Engineer: What surface of the target does this binder cover? The target is the HIT domain-containing protein from Alphaproteobacteria, and the binder is a 65-residue minibinder.
Target sequence: MDKSKEGLLGFVLDERLASSSFFIEDWPLCRVALKSDRTWPWLYLVPRRDNIREICELSVLDQVDFIREVAMAQQALQILYKPEKINTAALGNMVPQLHVHVFARYKDDRAWPQPVWAVQAAETPYTDQEKQAEIQKLKKCFEGLRRGDKAACHQ
Starting binder sequence: NRRDARMLARLQELAADPDADPKDVGKAYRKTRRLAGEETREAAKEVASAWIEEHGLEILPLFVQ

Backbone model:
């Protein structure tokens, strides 16, 4: 029985998501976090709603906001990392709290063309300096995109 | 604040009115989304979403402009 997560204090980020990522910022709907594996530039977007497991459980206007925020995350990754593709997935078999993975893929990445979950390998941690630099780069890009200024995304 | 409360109340009045024109409901929501603080915007989103779901998704564009 998991009493710490639902109905008591509003939105609470699942501990397994919190422990595997670094907070970047809160958007109007989603908490945005950087996955703690630097192998791929990889974001979690987590709608800040209590007791939501699936996209269809969000209200209709939250669903609209959610996809728009996912698209902004994709755009930031395209600009900053120039990937071959963005992968976007909501799985949840291990952590049922609704969260979307948005991450950059390259033809020479270790899993290409397989889904990253199909390839078992050790994670590559960020150092504290790498983490802080990546977070600041992402936040600057997000701010530029909110203002309609893609050039500001680059510093 | 009092302005936010008035905007939310107007939206709630329209949502409770069985004869409300969807264009008016959408306009009230969009005004609240643009001008209100976060807590009021969240409340307005809940009211508007419920109204859209009751009245059909074809009216959604009136709320997202």
């Amino acid at each position: 029985m998991d009493k710490s997560k639902e109905g008591l204090l509003g939105f609470v980020l699942d501990e397994r998501l919190a422990s595997s990522s670094f907070f970047i910022e809160d958007w109007p709907l989603c908490r945005v976090a950087l996955k703690s594996d630097r192998t791929w530039p990889w974001l979690y977007l987590v709608p800040r709603r209590d007791n939501i497991r699936e996209i269809c459980e969000l209200s209709v206007l939250d669903q609209v906001d959610f996809i728009r925020e996912v698209a902004m995350a994709q755009q930031a990754l395209q600009i900053l990392y120039k990937p071959e593709k963005i992968n976007t997935a909501a799985l949840g078999n291990m952590v049922p709290q609704l969260h979307v993975h948005v991450f950059a893929r390259y033809k020479d990445d270790r899993a290409w063309p397989q889904p990253v979950w199909a390839v078992q390998a050790a994670e590559t941690p960020y150092t504290d300096q790498e983490k802080q630099a990546e977070i600041q780069k992402l936040k600057k890009c997000f701010e530029g995109l909110r203002r309609g200024d893609k050039a500001a995304c680059h510093q | 604040n009092r302005r936010d409360a008035r905007m939310l109340a107007r939206l709630q009045e329209l949502a409770a009115d069985p004869d409300a024109d969807p264009k008016d409901v959408g306009k009230a929501y969009r005004k609240t989304r643009r001008l209100a603080g976060e807590e009021t915007r969240e409340a307005a989103k809940e009211v508007a979403s419920a109204w859209i779901e009751e009245h059909g998704l074809e009216i959604l564009p009136l709320f997202v402009q």

Analyst: It covers a patch with a greasy centre and a charged rim. The target's Val60, Leu61 and Val64 sit on helices beside Asp62, Asp65 and Arg68, while Pro28, Arg48, Arg49 and Ser59 come from loops. The binder's helix 2 places Tyr29 on Leu61. Its helix 3 points Glu38 at Arg48, Glu42 at Arg49 and Lys45 at Asp62 and Asp65, and helix 4 lays Leu60 on Val60 and Val64 on the target's Val64. Structures and verdicts alike are computed from modelled interfaces, not measured, so whether any variant really binds is unknown.

Engineer: Describe how the variant with Ser49 to Leu and Gln65 to Asn is predicted to bind compared with the starting design.

Analyst: It is predicted to bind more tightly, so it becomes the incumbent. In helix 3, Ser49 hydrogen-bonds to the target's Ser59 and to the backbone of Leu61; Leu49 gives that up and packs against both residues. A greasy side chain plausibly suits Leu61 better. Residue 65, in the C-terminal loop, has no steady contact before or after. Binder Leu57 also gains packing on Val60, though Ile52 loses its own. The two mutations come together, so neither can claim the gain.

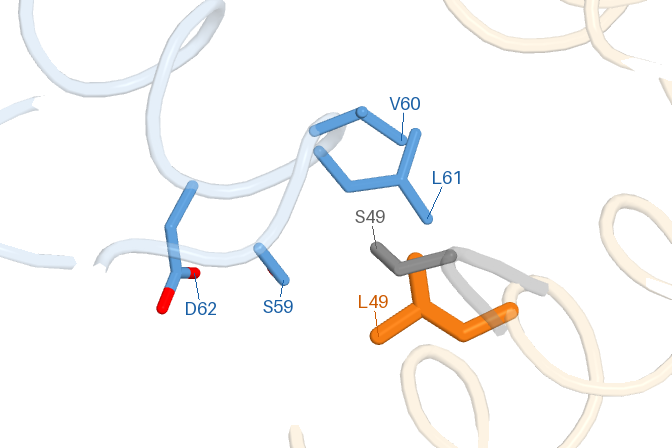
Close-up of Ser49 to Leu with the target's Ser59, Val60, Leu61 and Asp62; the old side chain is gray, the new one orange and the target's residues blue. Dashes in these pictures mark polar contacts in a single prediction; the text goes by what most predictions agree on, which may be fewer bonds.

Engineer: Is the incumbent improved by Arg33 to Gln with Phe63 to Ile?

Analyst: It appears so: the predicted binding is better, and both mutations are carried forward. Arg33, in helix 2, pairs with the target's Asp65 but also sits near Arg68, which carries the same charge. Gln33 is neutral and makes no steady contact. Relief from that repulsion may outweigh the lost salt bridge, but this is only an inference. Residue 63, in helix 4, grazes Leu61 either way, and the two effects can't be separated.

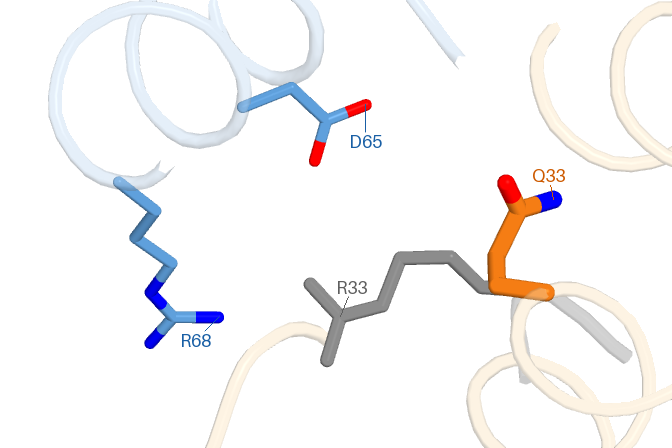
Close-up of Arg33 to Gln, with the target's Asp65 and Arg68.

Engineer: Hey, Thr32 to Ile plus Trp51 to Tyr: good idea or bad idea for binding?

Analyst: Good idea, by the prediction: affinity rises, and this variant is the new incumbent. The contacts don't say why. Neither residue 32 in helix 2 nor residue 51 in helix 3 has a steady target contact, before or after. Any benefit would have to be indirect.

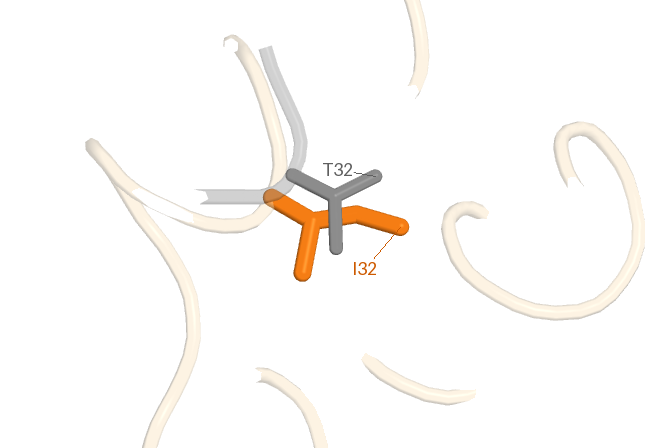
Close-up of Thr32 to Ile, which has no target residue close enough to draw.

Engineer: Would one anticipate the variant with Tyr29 to Phe and Glu38 to Gly to bind less well than the incumbent?

Analyst: Yes, the model predicts weaker binding, and the incumbent stays. Phe29 still packs on the target's Leu61, so that contact survives the loss of the hydroxyl. Glu38, in helix 3, forms a salt bridge with Arg48, and Gly has no side chain to replace it. The lost charge pair is the likelier cause, though the mutations are not tested apart.

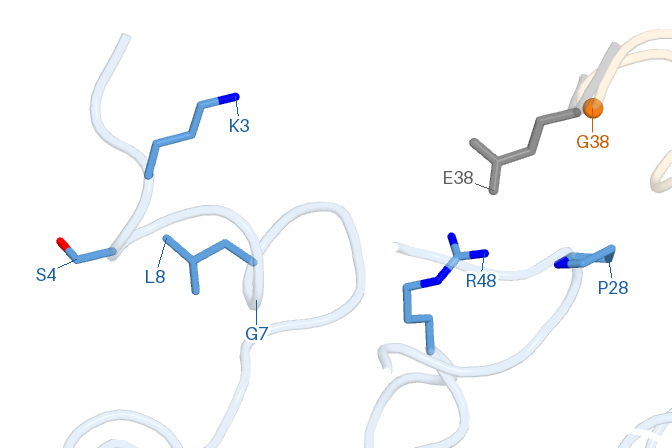
Close-up of Glu38 to Gly, with the target's Lys3, Ser4, Gly7, Leu8, Pro28 and Arg48.

Engineer: With respect to the target, is the variant with Ile52 to Ser and Ile63 to Leu predicted to bind more tightly than the incumbent?

Analyst: No; predicted binding is far weaker, and the incumbent is unchanged. Ile52, in helix 3, packs on the target's Leu61, while Ser52 makes no steady contact. Leu63 loses the light touch that Ile63 has on the same residue. Leu57's packing on Val60 and Asn65's hydrogen bond to Arg68, present in the incumbent, vanish too. A small polar side chain probably serves a greasy spot poorly, but the pair shares the blame.

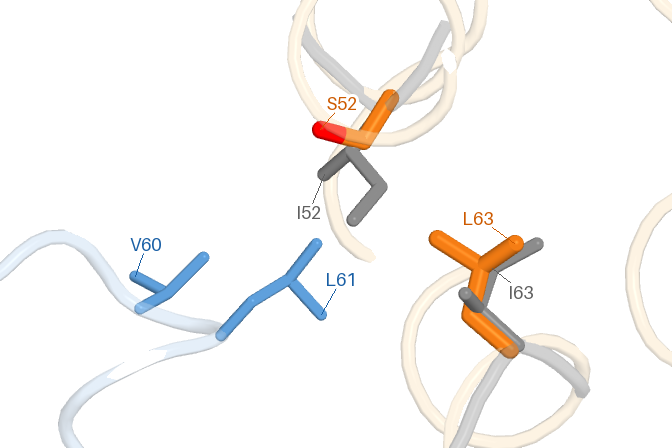
Close-up of Ile52 to Ser and Ile63 to Leu, with the target's Val60 and Leu61.

Engineer: Is the variant with Glu42 to Leu and Asn65 to Trp predicted to bind less well than the incumbent?

Analyst: Yes, less well, according to the model, so neither mutation is kept. Glu42, in helix 3, holds a salt bridge with the target's Arg49; Leu42 packs on the target's Leu9 instead. In the loop, Trp65 only grazes Arg68, where Asn65 hydrogen-bonds to it. Both changes trade a polar partnership with an arginine for something less specific, which may explain the predicted drop.

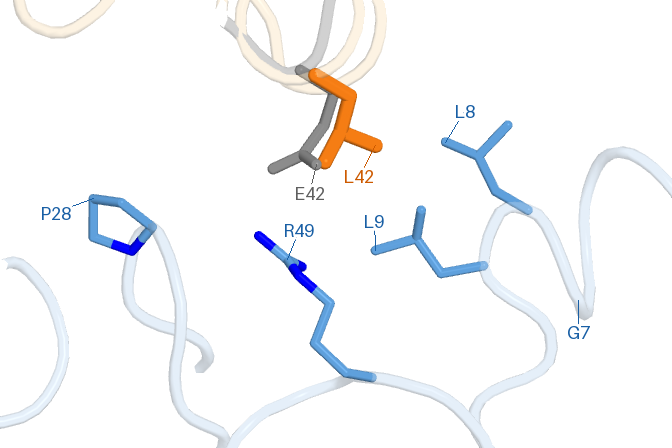
Close-up of Glu42 to Leu, with the target's Gly7, Leu8, Leu9, Pro28 and Arg49.

Engineer: Describe how the variant with Tyr29 to Glu and Leu60 to Phe is predicted to bind compared with the incumbent.

Analyst: It is predicted to bind far more weakly, and the incumbent remains. The model finds no reliable way to dock it, so there are no new contacts to read. What is at stake is Tyr29 on the target's Leu61 and Leu60 on Val60. A charged Glu against Leu61 is a plausible culprit, but the larger, aromatic Phe60 could contribute as well.

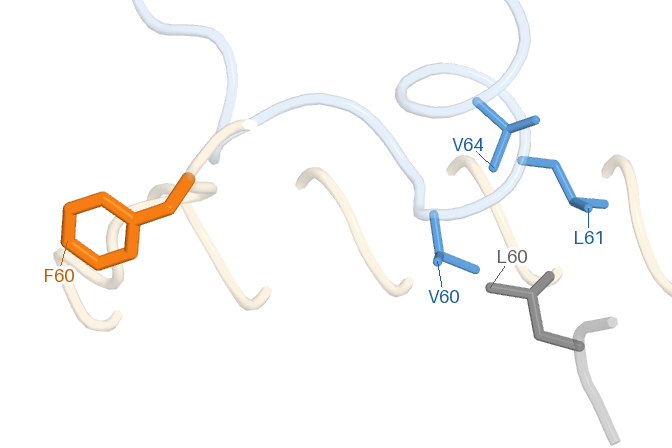
Close-up of Leu60 to Phe, with the variant laid onto the earlier design's pose beside the target's Val60, Leu61 and Val64.

Engineer: Is the incumbent improved by Arg41 to Tyr with Leu49 to Ser?

Analyst: It appears not; predicted binding worsens by a large margin, and the incumbent holds. Tyr41, in helix 3, gains a hydrogen bond to the target's Asp65, where Arg41 only skims Pro28. Ser49 makes a hydrogen bond to Ser59 but loses Leu49's packing on Leu61. The hydrogen bonds to Arg68 from Asn65 and from Val64's backbone also go. The lost greasy contact probably matters, though Tyr41 can't be cleared.

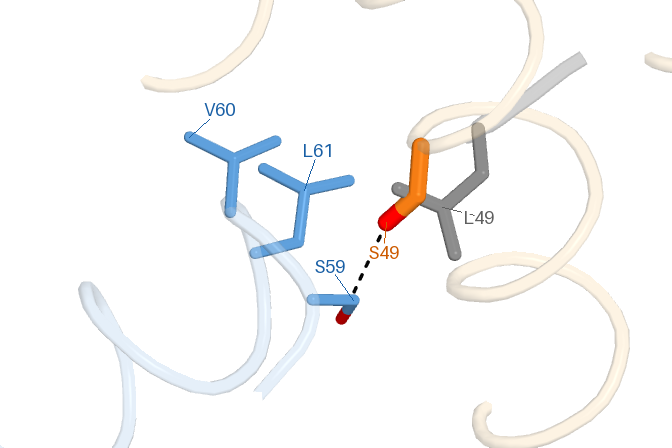
Close-up of Leu49 to Ser, with the target's Ser59, Val60 and Leu61.

Engineer: Hey, Leu49 to Lys and Asn65 to Tyr: good idea or bad idea?

Analyst: Bad idea; the computed affinity drops sharply, and the incumbent stays. Lys49 merely brushes Ser59 and Leu61, where Leu49 packs on both. Tyr65 likewise only skims the target's Arg68, without Asn65's hydrogen bond. A charged side chain is a poor match for Leu61, which fits the result without proving which mutation does more harm.

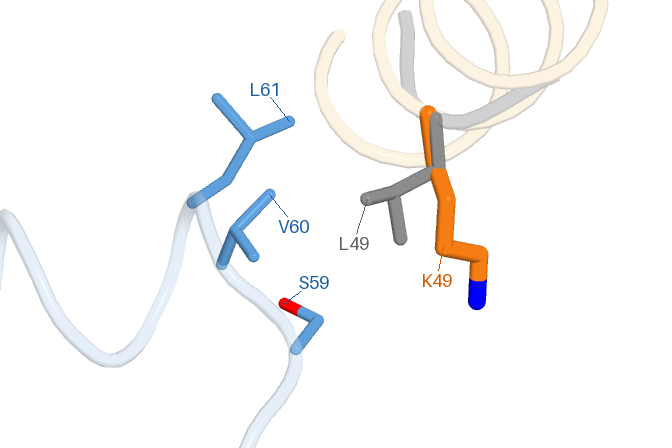
Close-up of Leu49 to Lys, with the target's Ser59, Val60 and Leu61.

Engineer: Would one anticipate the variant with Leu49 to Ile and Leu60 to Met to bind less well than the incumbent?

Analyst: Yes, the predicted binding is much weaker, and the incumbent keeps its place. Ile49 still packs on the target's Leu61 but not on Ser59. Met60 still packs on Val60, while nearby Leu57 loses its hold there. All these side chains are greasy, so polarity isn't the issue; a poorer fit of shape is possible. The contacts only partly account for so large a predicted fall.

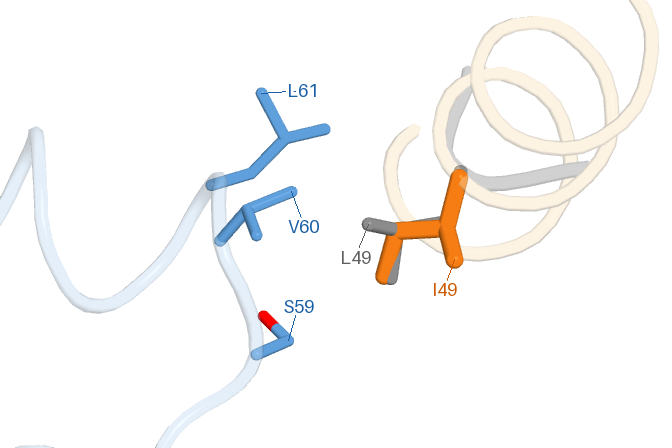
Close-up of Leu49 to Ile, with the target's Ser59, Val60 and Leu61.

Engineer: With respect to the target, is the variant with Tyr29 to Asn and Arg41 to Ser predicted to bind more tightly than the incumbent?

Analyst: No; predicted binding is far weaker, and the incumbent is unchanged. Again the model can't place the binder reliably. In the incumbent, Tyr29 packs on the target's Leu61, and a small, polar Asn offers little to replace that. Arg41 has only a glancing contact with Pro28 to lose, so residue 29 is the likelier problem, though that remains an inference.

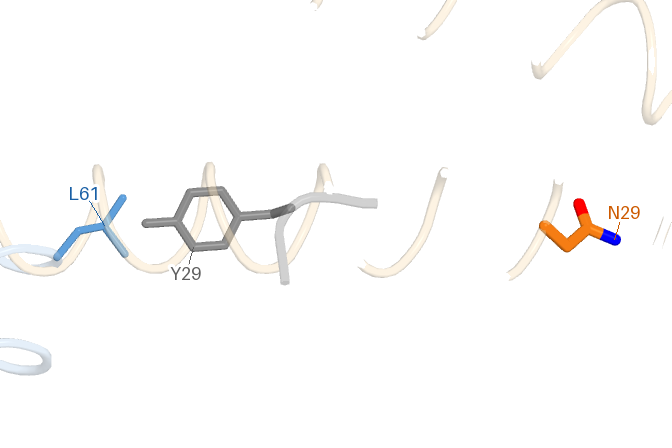
Close-up of Tyr29 to Asn, with the variant laid onto the earlier design's pose beside the target's Leu61.

Engineer: Is the variant with Glu38 to Lys and Ala48 to Gly predicted to bind less well than the incumbent?

Analyst: Yes, less well by the prediction, so the incumbent stands. Lys38 reverses the charge: the salt bridge with the target's Arg48 is gone, and two positive groups now sit close together. Lys38 does find a new salt bridge with the target's Glu6, which evidently doesn't compensate in the model. Residue 48, in helix 3, lightly touches Leu61 either way. Repulsion at Arg48 is the simplest reading.

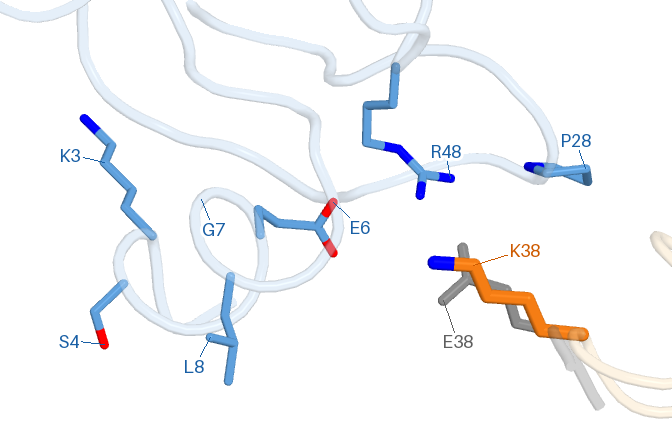
Close-up of Glu38 to Lys, with the target's Lys3, Ser4, Glu6, Gly7, Leu8, Pro28 and Arg48.

Engineer: Describe how the variant with Leu49 to Ser and Ile63 to Phe is predicted to bind compared with the incumbent.

Analyst: It is predicted to bind far more weakly, and nothing is carried forward. Ser49 hydrogen-bonds to the target's Ser59 and to Leu61's backbone, but the packing of Leu49 is lost. Phe63 grazes Leu61 just as Ile63 does. Elsewhere, Leu57 lets go of Val60, binder Val64 loses both its packing and its backbone hydrogen bond to Arg68, and Glu42 ends up near Asp62, a like charge. Hydrogen bonds at residue 49 seem a poor substitute for greasy contact, though Phe63 may play a part.

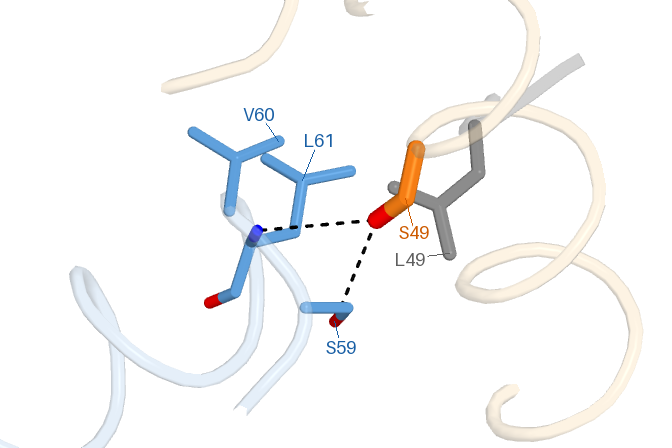
Close-up of Leu49 to Ser, with the target's Ser59, Val60 and Leu61.

Engineer: Is the incumbent improved by Glu38 to Asp with Arg41 to Ala?

Analyst: It appears not; binding is predicted to worsen, and the incumbent stays. Asp38 keeps the negative charge, but its side chain is shorter and makes no steady contact with the target's Arg48. Ala41 gives up the slight touch on Pro28. The right charge without enough reach is a reasonable explanation, with some doubt left by Ala41.

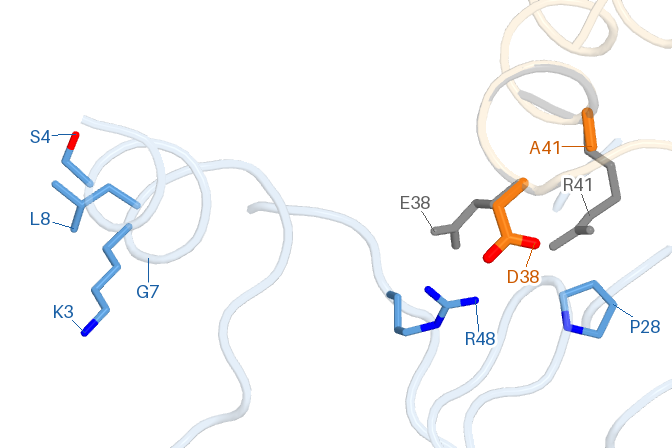
Close-up of Glu38 to Asp and Arg41 to Ala, with the target's Lys3, Ser4, Gly7, Leu8, Pro28 and Arg48.

Engineer: Hey, Arg41 to Val and Lys45 to His: good idea or bad idea?

Analyst: Bad idea; computed binding drops a long way, and the incumbent holds. Lys45, in helix 3, forms salt bridges with the target's Asp62 and Asp65 while packing on Leu61. His45 still packs there, and on Asp62, and gains a hydrogen bond to Ser59, but both salt bridges go. Histidine is often neutral, so a weaker answer to two acids is a fair inference. Val41 loses only a faint contact.

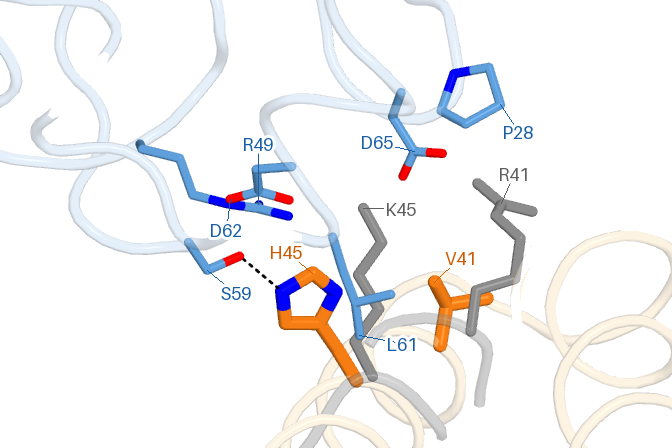
Close-up of Lys45 to His and Arg41 to Val, with the target's Pro28, Arg49, Ser59, Leu61, Asp62 and Asp65.

Engineer: Would one anticipate the variant with Tyr29 to Arg and Val64 to Glu to bind less well than the incumbent?

Analyst: Yes, the predicted binding is far weaker, and the incumbent is kept. The model settles on no dependable pose. Tyr29 packs on the target's Leu61, and binder Val64 packs on the target's Val64, so both mutations put a charge where a greasy contact belongs. That likely hurts, but the two can't be ranked.

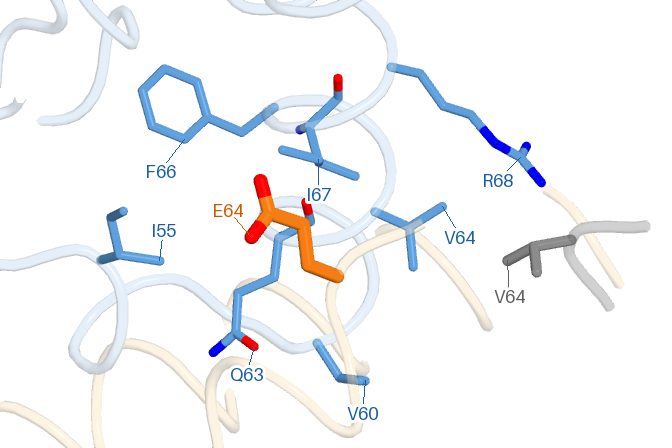
Close-up of Val64 to Glu, with the variant laid onto the earlier design's pose beside the target's Ile55, Val60, Gln63, Val64, Phe66, Ile67 and Arg68.

Engineer: With respect to the target, is the variant with Glu42 to Asp and Val64 to Asn predicted to bind more tightly than the incumbent?

Analyst: No; predicted binding is far weaker, and the incumbent remains. Asp42 keeps the salt bridge with the target's Arg49. Asn64 keeps the backbone hydrogen bond to Arg68 but packs on Leu61 instead of Val64, and neighbouring Asn65 loses its hydrogen bond to Arg68. The polar side chain at residue 64 is the likelier weakness, since Asp42's main contact survives.

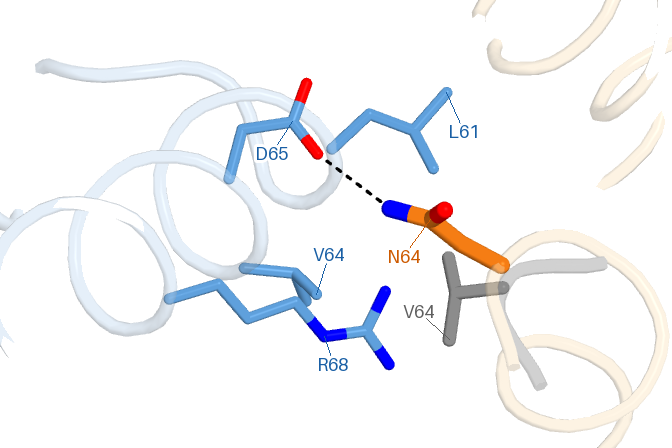
Close-up of Val64 to Asn, with the target's Leu61, Val64, Asp65 and Arg68.

Engineer: Is the variant with Glu38 to Leu and Lys45 to Asp predicted to bind less well than the incumbent?

Analyst: Yes, far less well, in the model's view, and no trustworthy pose emerges. Leu38 can't form a salt bridge with the target's Arg48, and Asp45 would bring a negative charge towards Asp62 and Asp65. Charge mismatch is the natural inference, with the blame shared.

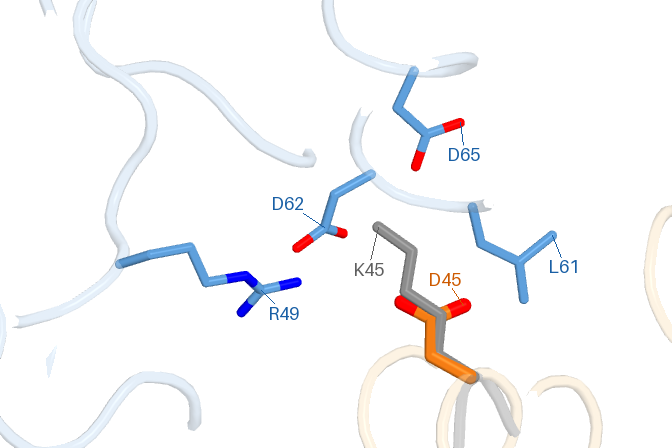
Close-up of Lys45 to Asp, with the variant laid onto the earlier design's pose beside the target's Arg49, Leu61, Asp62 and Asp65.

Engineer: Which design is the overall best, then?

Analyst: The incumbent that combines Ser49 to Leu, Gln65 to Asn, Arg33 to Gln, Phe63 to Ile, Thr32 to Ile and Trp51 to Tyr. It is predicted to bind far better than the starting design, with a confidently modelled interface.
Final binder sequence: NRRDARMLARLQELAADPDADPKDVGKAYRKIQRLAGEETREAAKEVALAYIEEHGLEILPLIVN

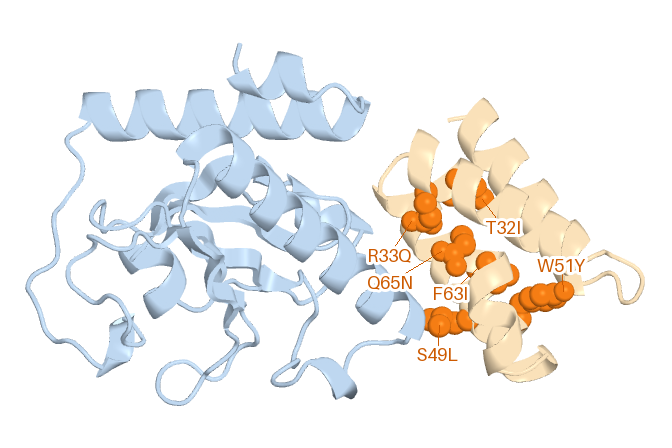
The whole final complex, with the target pale blue, the binder pale orange and the side chains that differ from the start shown as orange spheres.

Engineer: What does this target want from a binder?

Analyst: The predictions favor a greasy core inside a ring of matched charges. Against the target's Val60, Leu61 and Val64, they favor Tyr29, Leu49, Ile52, Leu60 and Val64. Polar or charged replacements at 29, 49, 52 and 64 are all predicted to be far worse, though always alongside a second mutation. Being greasy isn't always enough: Ile49 and Met60 together are also predicted to fall far short. Phe29 keeps its packing, so its own effect is unresolved.

Around that core, the predictions favor Glu38 facing Arg48, Glu42 facing Arg49 and Lys45 facing Asp62 and Asp65. At residue 38, Gly, Lys, Asp and Leu all appear in variants predicted to do worse, which suggests that both charge and reach matter. Asp42 keeps its salt bridge, so it isn't ruled out. At the edge, Asn65 can hydrogen-bond to Arg68, a contact that Trp and Tyr reduce to a graze.

What to avoid, by these predictions, is polar or charged side chains on the greasy patch, positive charge near Arg48, and negative charge near Asp62 and Asp65. Gln33 and the mutations at 32 and 51 belong to variants with better predicted binding, but their individual contributions remain unknown.